The site on this target, 7,8-dihydroneopterin aldolase from Acidimicrobiia, sets oily side chains among many arginines. A binder must cover the nonpolar surface while accommodating the charges around it.

Target: MTPDRLELRGLRFLARCGVPLEERRRPQPLEVDLDVHLDLGPAGRSDDVADTVDYGGVCSAAERAVTSAPAALLEHLAERVADAVLAADERIAEVVVGVRKLRPPVASHLASAGVRVYRVR

Starting binder: GDEKEIEELFLKLNRQLVKIFFEFDDEDMEEIIEEFVEVMEDAGDPNNPEKLIELLKELKEMMEDFDGDDKEYFLEQLDYFEEEFEEYAEEEQ

Folding the sequences together gives this model.
Amino acid sequence: MTPDRLELRGLRFLARCGVPLEERRRPQPLEVDLDVHLDLGPAGRSDDVADTVDYGGVCSAAERAVTSAPAALLEHLAERVADAVLAADERIAEVVVGVRKLRPPVASHLASAGVRVYRVR
Amino acid sequence: GDEKEIEELFLKLNRQLVKIFFEFDDEDMEEIIEEFVEVMEDAGDPNNPEKLIELLKELKEMMEDFDGDDKEYFLEQLDYFEEEFEEYAEEEQ
Repeated sequence: MTPDRLELRGLRFLARCGVPLEERRRPQPLEVDLDVHLDLGPAGRSDDVADTVDYGGVCSAAERAVTSAPAALLEHLAERVADAVLAADERIAEVVVGVRKLRPPVASHLASAGVRVYRVR
Repeated sequence: GDEKEIEELFLKLNRQLVKIFFEFDDEDMEEIIEEFVEVMEDAGDPNNPEKLIELLKELKEMMEDFDGDDKEYFLEQLDYFEEEFEEYAEEEQ
């Protein structure tokens, strides 16, 4: 596994996610972070866009994965996102996906609640 | 094609709606924003562009009652989406 990665932070969108009916019906702000692991050496040497991953396309793939259908669990959303990112480019060896609720439905003073998953090709 | 173009507009609109959601933090705006998401999730409805145009007009009208440094920026963004959906609806006739 290479330590090289493309880092995408703070992807926000409105989607429905939750087990309780009210949370499932009402769209809420979610945030996604991605670490996309691939060998960055070729692009670093060539300065050629063909030698790296299209991060705009990766962002769109993640957004489509989260907004395509409601989900009960953040774990399920994270799985959808991981699958979509790995499918976006065969050079991607591993993805780390963080998905979090920015308005978690708890009484505690909690800035966010989320999951972080690691998936390999 | 046309389906991919409208899907990209939905994603772009969602991005702006989440910014508005946090900028104004108003329950009546949140209700309108919920309707946008519901309409966009019903991807097979041929009336989606017309419904979104009506919601865009409603959101802009509501936003006029608010003060904010970014209000004019958001109104310009909503005008852009209204024009795009109007063009899409005309091409489908």

The binder, a 93-residue minibinder, meets the site with helices 1 and 2 and the loop between them. Every structure and effect here comes from computer prediction, not measurement. Each step makes one or two swaps in the parent, the best binder so far.

## Step 1: R15D and L17K

Q: In helix 1, R15 forms a salt bridge with target E63, and L17 grazes target L14. What are R15D and L17K likely to do to binding?

A: Likely diminish it greatly, and no reliable pose emerges. Aspartate may repel target E63, but either swap could be responsible.

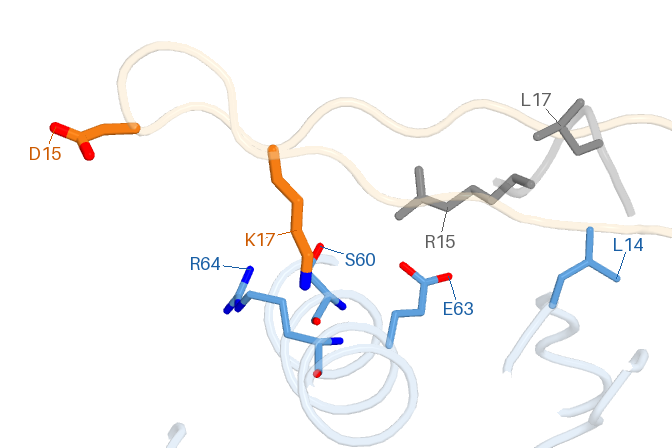
R15D and L17K, laid onto the parent's pose near target L14 and E63, with old side chains gray, new ones orange and target residues blue. Throughout, dashed lines are the polar contacts of just the one model drawn; the text counts only contacts that most of the models share.

## Step 2: N14Q and E34D

Q: Helix 1's N14 hydrogen-bonds to the backbone of target L14, while helix 2's E34 pairs with target R26. Would N14Q and E34D tighten or loosen the grip?

A: Loosen it, the prediction says, leaving the placement uncertain. Both swaps keep the functional group but change its reach, which may matter at either position.

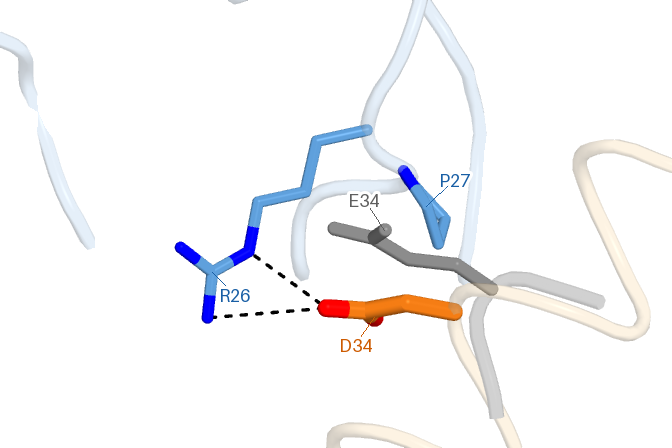
E34D beside target R26 and P27.

## Step 3: D25E

Q: Loop residue D25 forms a salt bridge with target R103. Could D25E weaken the interaction?

A: Unlikely; it should stay similar, so the parent stands. E25 finds no lasting partner and N14's hydrogen bond disappears, while F22 gains contact with target R12, and E38 with target R16. This bridge seems dispensable.

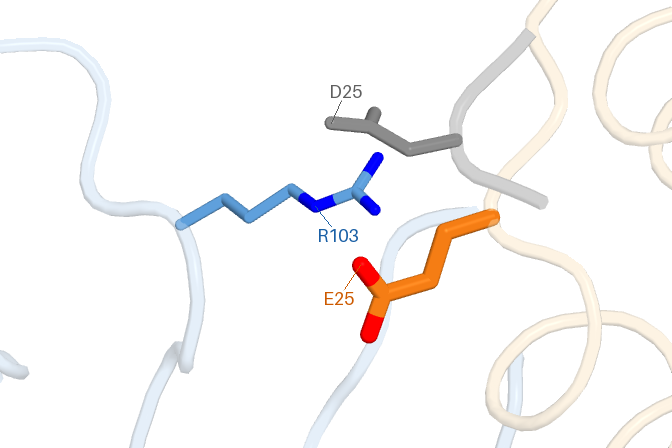
D25E near target R103.

## Step 4: L11E

Q: L11 in helix 1 rests against target E63 and R64. What is L11E likely to do to binding?

A: Likely nothing, and the parent stays. Glutamate makes no stable contact, and N14's hydrogen bond is among several contacts lost elsewhere. The leucine's packing apparently contributes little.

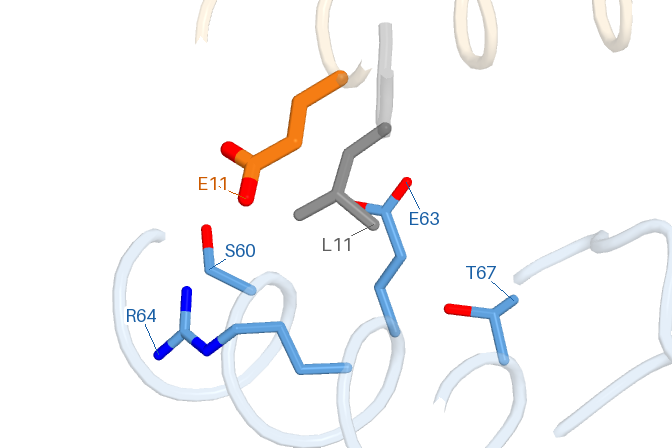
L11E facing target E63 and R64.

## Step 5: N14H and F22H

Q: N14 bonds to target L14's backbone, and helix 1's F22 lies on target P29 and L102. Would N14H and F22H tighten or loosen the grip?

A: Loosen it sharply, by prediction, with no dependable pose. A ring may crowd position 14, or a more polar side chain may suit the oily patch at 22 poorly.

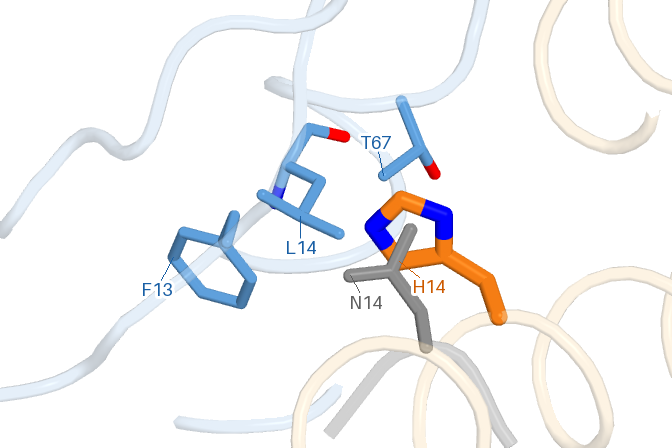
N14H near target F13, L14 and T67.

## Step 6: L17Y and E38Y

Q: L17 only brushes target L14, as helix 2's E38 does target R16. Could L17Y and E38Y weaken the interaction?

A: Yes, they likely weaken it greatly. The binder has no trustworthy placement, and such faint original contacts do not explain the loss.

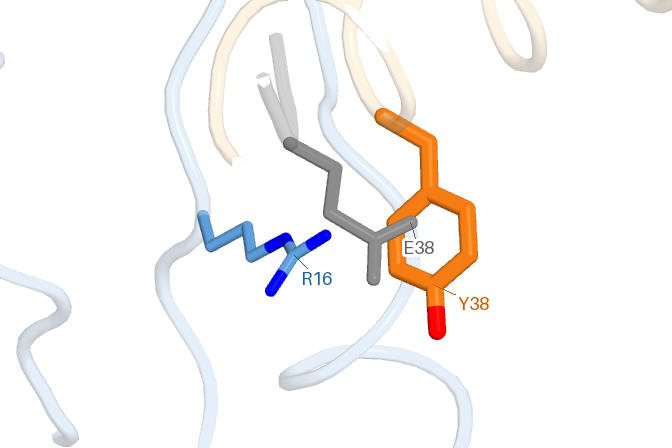
E38Y, laid onto the parent's pose beside target R16.

## Step 7: R15L and I33N

Q: R15 pairs with target E63, and helix 2's I33 skims target L14. What are R15L and I33N likely to do to binding?

A: Likely diminish it, and the pose is unresolved. Leucine cannot form the salt bridge, while asparagine may disturb packing between the binder's helices. Either could account for the drop.

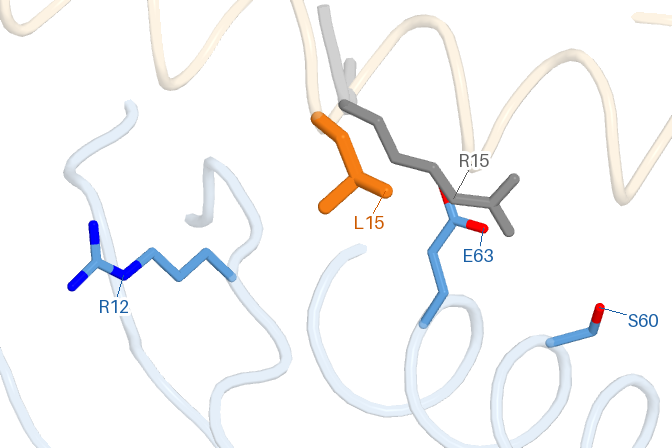
R15L near target S60 and E63.

## Step 8: N14F

Q: N14 both touches target L14 and bonds to its backbone. Would N14F alone tighten or loosen the grip?

A: Likely loosen it, with no convincing pose. Glutamine, histidine and phenylalanine all exceed asparagine in size, suggesting limited room. The hydrogen bond is a weaker explanation, since steps 3 and 4 lose it without apparent cost.

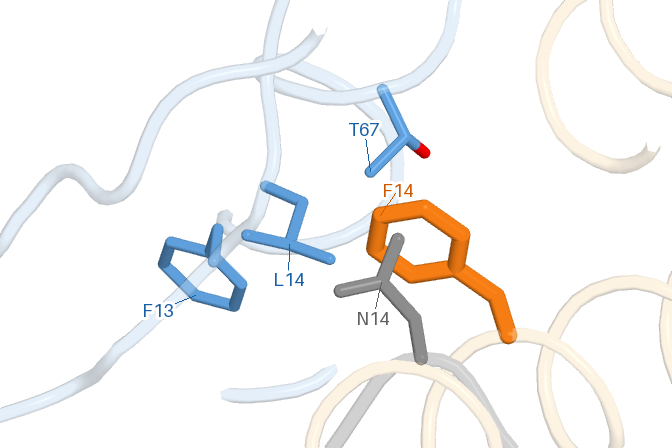
N14F near target F13, L14 and T67.

## Step 9: F21D

Q: F21 in helix 1 covers target L14, P29 and R103. Could F21D weaken the interaction?

A: Unlikely; it should stay similar, and the parent is kept. Aspartate gives up the ring's packing but forms a salt bridge with target R103, which plausibly compensates.

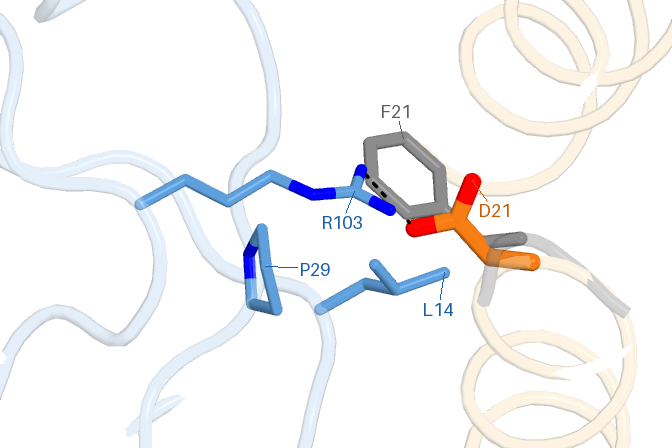
F21D among target L14, P29 and R103.

## Step 10: L17N

Q: L17 makes only glancing contact with target L14. What is L17N alone likely to do to binding?

A: Likely diminish it severely, leaving no credible pose. All three variants that replace this leucine fare very poorly, so it may support the binder's own fold. Its loss could also account for steps 1 and 6.

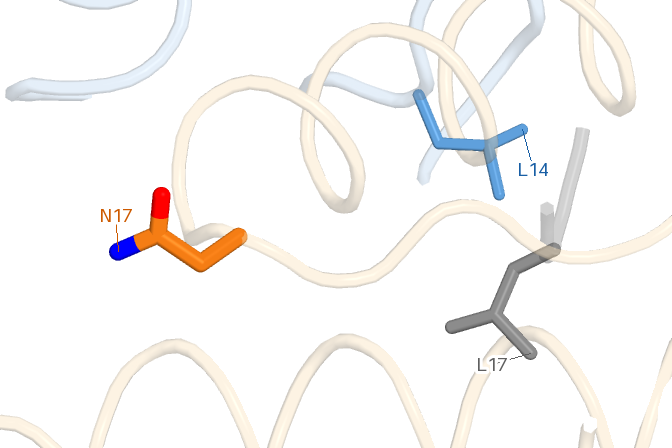
L17N, laid onto the parent's pose near target L14.

## Step 11: E41Q

Q: E41 in helix 2 forms a salt bridge with target R16. Would E41Q tighten or loosen the grip?

A: Tighten it, in the prediction, and this becomes the parent. Q41 hydrogen-bonds to target L14's backbone, makes a backbone hydrogen bond with target R16 and touches target T67. Unlike a carboxylate, its amide can donate hydrogen bonds, which probably suits this exposed backbone. E38 also settles against target P27.

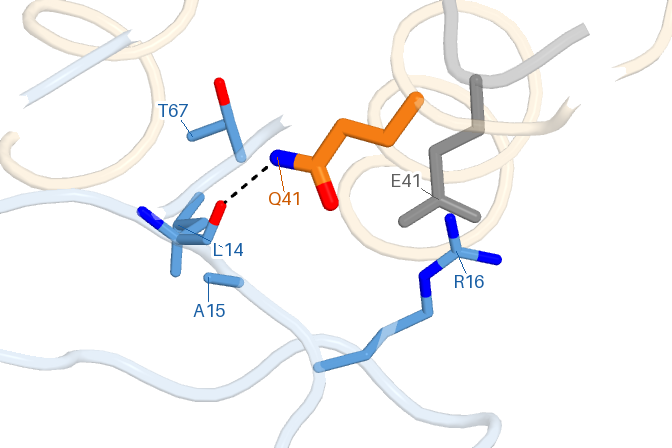
E41Q among target L14, R16 and T67.

## Step 12: E30Y and E34R

Q: In helix 2, E30 pairs with target R103, and E34 with target R26. Could E30Y and E34R weaken the interaction?

A: Yes, they likely weaken it. Y30 rests on target R103 without a salt bridge. R34 bonds to target P27's backbone but sits near the like charge of target R26, and Q41 loses its bond to target R16. Repulsion may contribute, even though binder E31 now pairs with target R26.

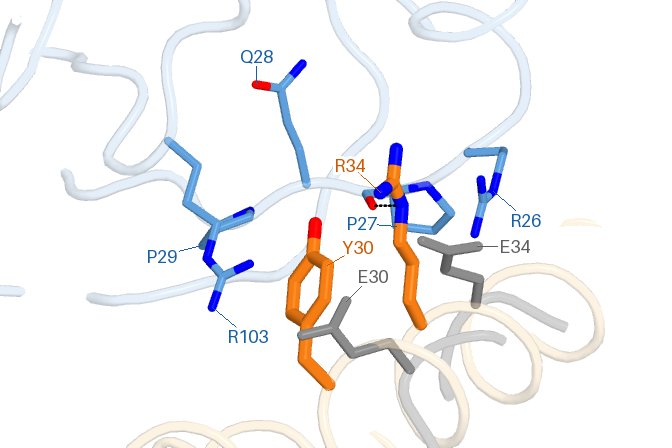
E30Y and E34R near target R26, P27 and R103.

## Step 13: E30D and E38K

Q: E30 bridges to target R103, and E38 lies against target P27. What are E30D and E38K likely to do to binding?

A: Likely diminish it, with the placement in doubt. Lysine brings positive charge toward target R16, R25 and R26, a plausible penalty, though the shorter acid at 30 may contribute.

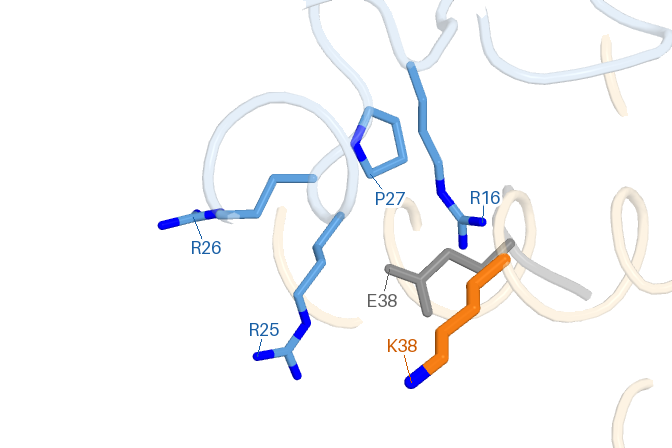
E38K near target R16, R25, R26 and P27.

## Step 14: E30K and E34N

Q: E30 and E34 form salt bridges with target R103 and R26, respectively. Would E30K and E34N tighten or loosen the grip?

A: Neither, likely, so the parent remains. K30 has no persistent contact, and N34 only grazes the target. Binder E27 now pairs with target R103, and binder E31 with target R26, so neighboring acids seem able to stand in.

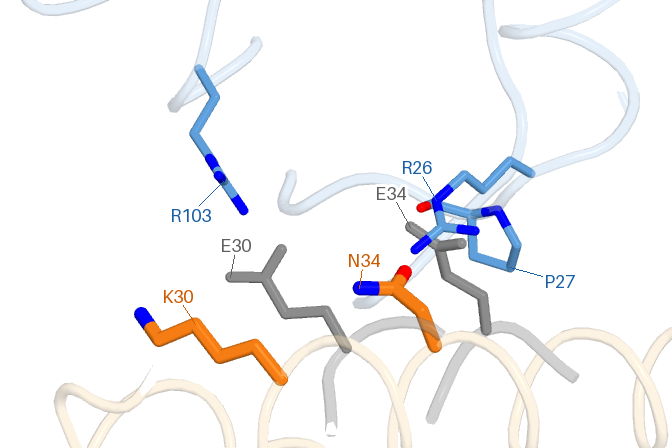
E30K and E34N near target R26, P27 and R103.

## Step 15: F21Y and F22L

Q: F21 lies across target L14, P29 and R103, and F22 touches target P29 and L102. Could F21Y and F22L weaken the interaction?

A: Unlikely; they should strengthen it greatly, and both carry forward. Y21 keeps the same partners, L22 retains only target P29, and V18 now reaches that proline too. The smaller leucine may let helix 1 seat better, but neither swap is tested alone.

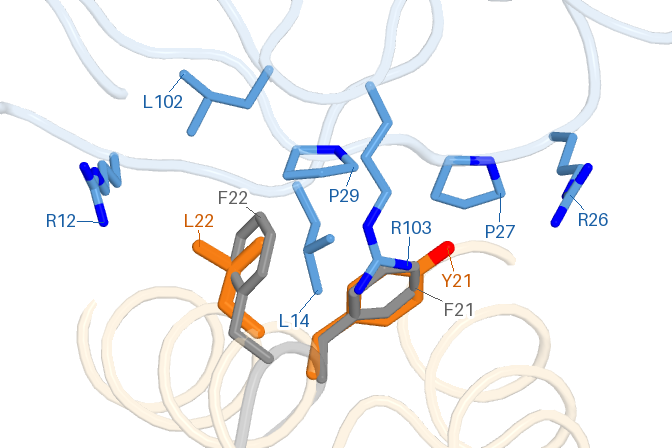
F21Y and F22L around target L14, P29, L102 and R103.

## Step 16: E38V and D69P

Q: E38 leans on target P27, while loop residue D69 has no regular target contact. What are E38V and D69P likely to do to binding?

A: Likely enhance it, and both join the parent. V38 still touches target P27, where a small nonpolar side chain may fit better. P69 stays off the interface but could stiffen its loop, so the credit is uncertain.

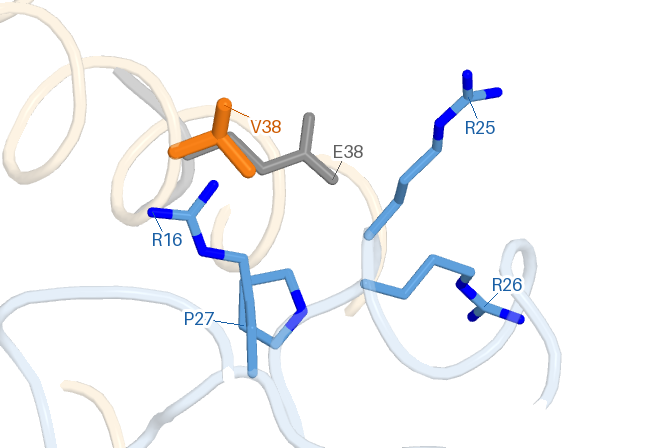
E38V beside target R26 and P27.

## Step 17: V18T and D45S

Q: Helix 1's V18 nestles against target R12, F13, L14 and P29, while loop residue D45 has no lasting partner. Would V18T and D45S tighten or loosen the grip?

A: Neither, likely, and the parent holds. Threonine, shaped like valine, loses target P29 but hydrogen-bonds to target L14's backbone, perhaps an even trade. S45 stays clear of the target.

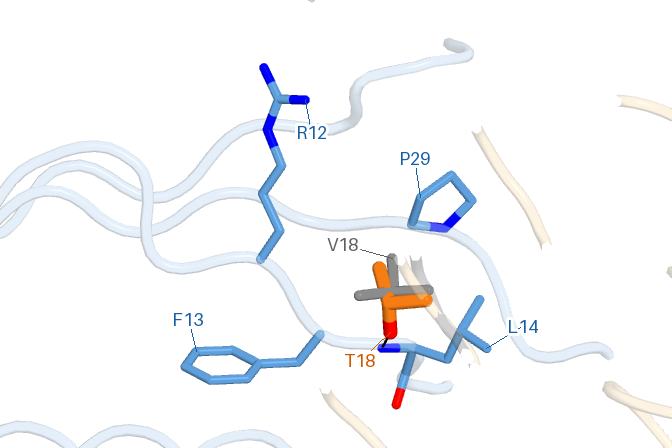
V18T against target R12, F13, L14 and P29.

## Step 18: V18T and G68H

Q: V18 sits on target R12, F13, L14 and P29, and loop residue G68 is off the interface. Could V18T and G68H weaken the interaction?

A: Unlikely; it should stay similar, so neither is kept. T18 again exchanges some packing for the backbone bond, and H68 makes no stable contact. Position 18 appears to accept either small branched residue.

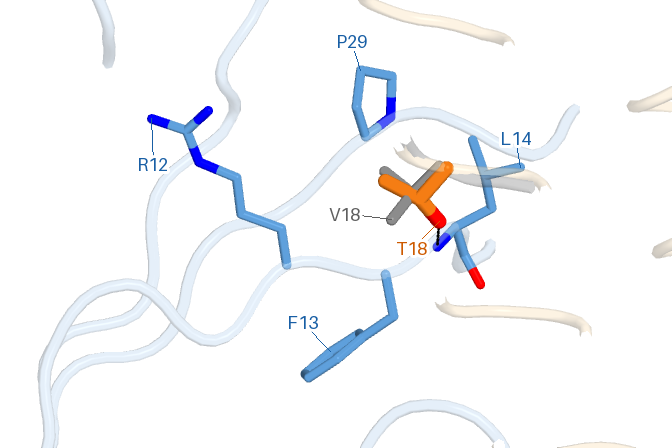
V18T beside target R12, F13, L14 and P29.

## What this target wants

The best design comes from step 16 and carries F21Y, F22L, E38V, E41Q and D69P. Its interface is confidently modelled, and its predicted binding is far better than the starting binder's.

Final binder: GDEKEIEELFLKLNRQLVKIYLEFDDEDMEEIIEEFVVVMQDAGDPNNPEKLIELLKELKEMMEDFDGPDKEYFLEQLDYFEEEFEEYAEEEQ

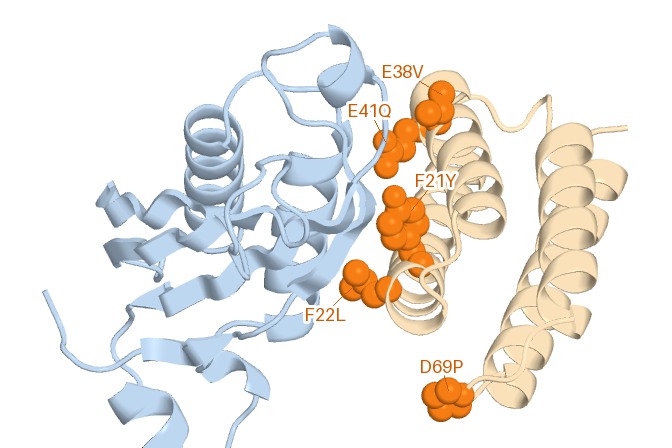
The final complex, with the target pale blue, the binder pale orange and side chains that differ from the start as orange spheres.

The predictions favor close packing over target L14, P27 and P29: valine or threonine at binder position 18, tyrosine at 21 together with leucine at 22, and valines at 37 and 38. They also favor neutral amides, N14 and Q41, that hydrogen-bond to the backbone of target L14.

Around this center, binder R15 pairs with target E63, and binder D25, E30, E34 and D42 meet target R103, R26 and R16. Several of these acids appear replaceable, especially when a neighbor can take over.

The predictions argue against enlarging binder N14 or replacing L17, despite the leucine's slight contact. Paired swaps also suggest, less firmly, keeping R15 and avoiding positive charge at binder positions 34 and 38, which face the target's arginines.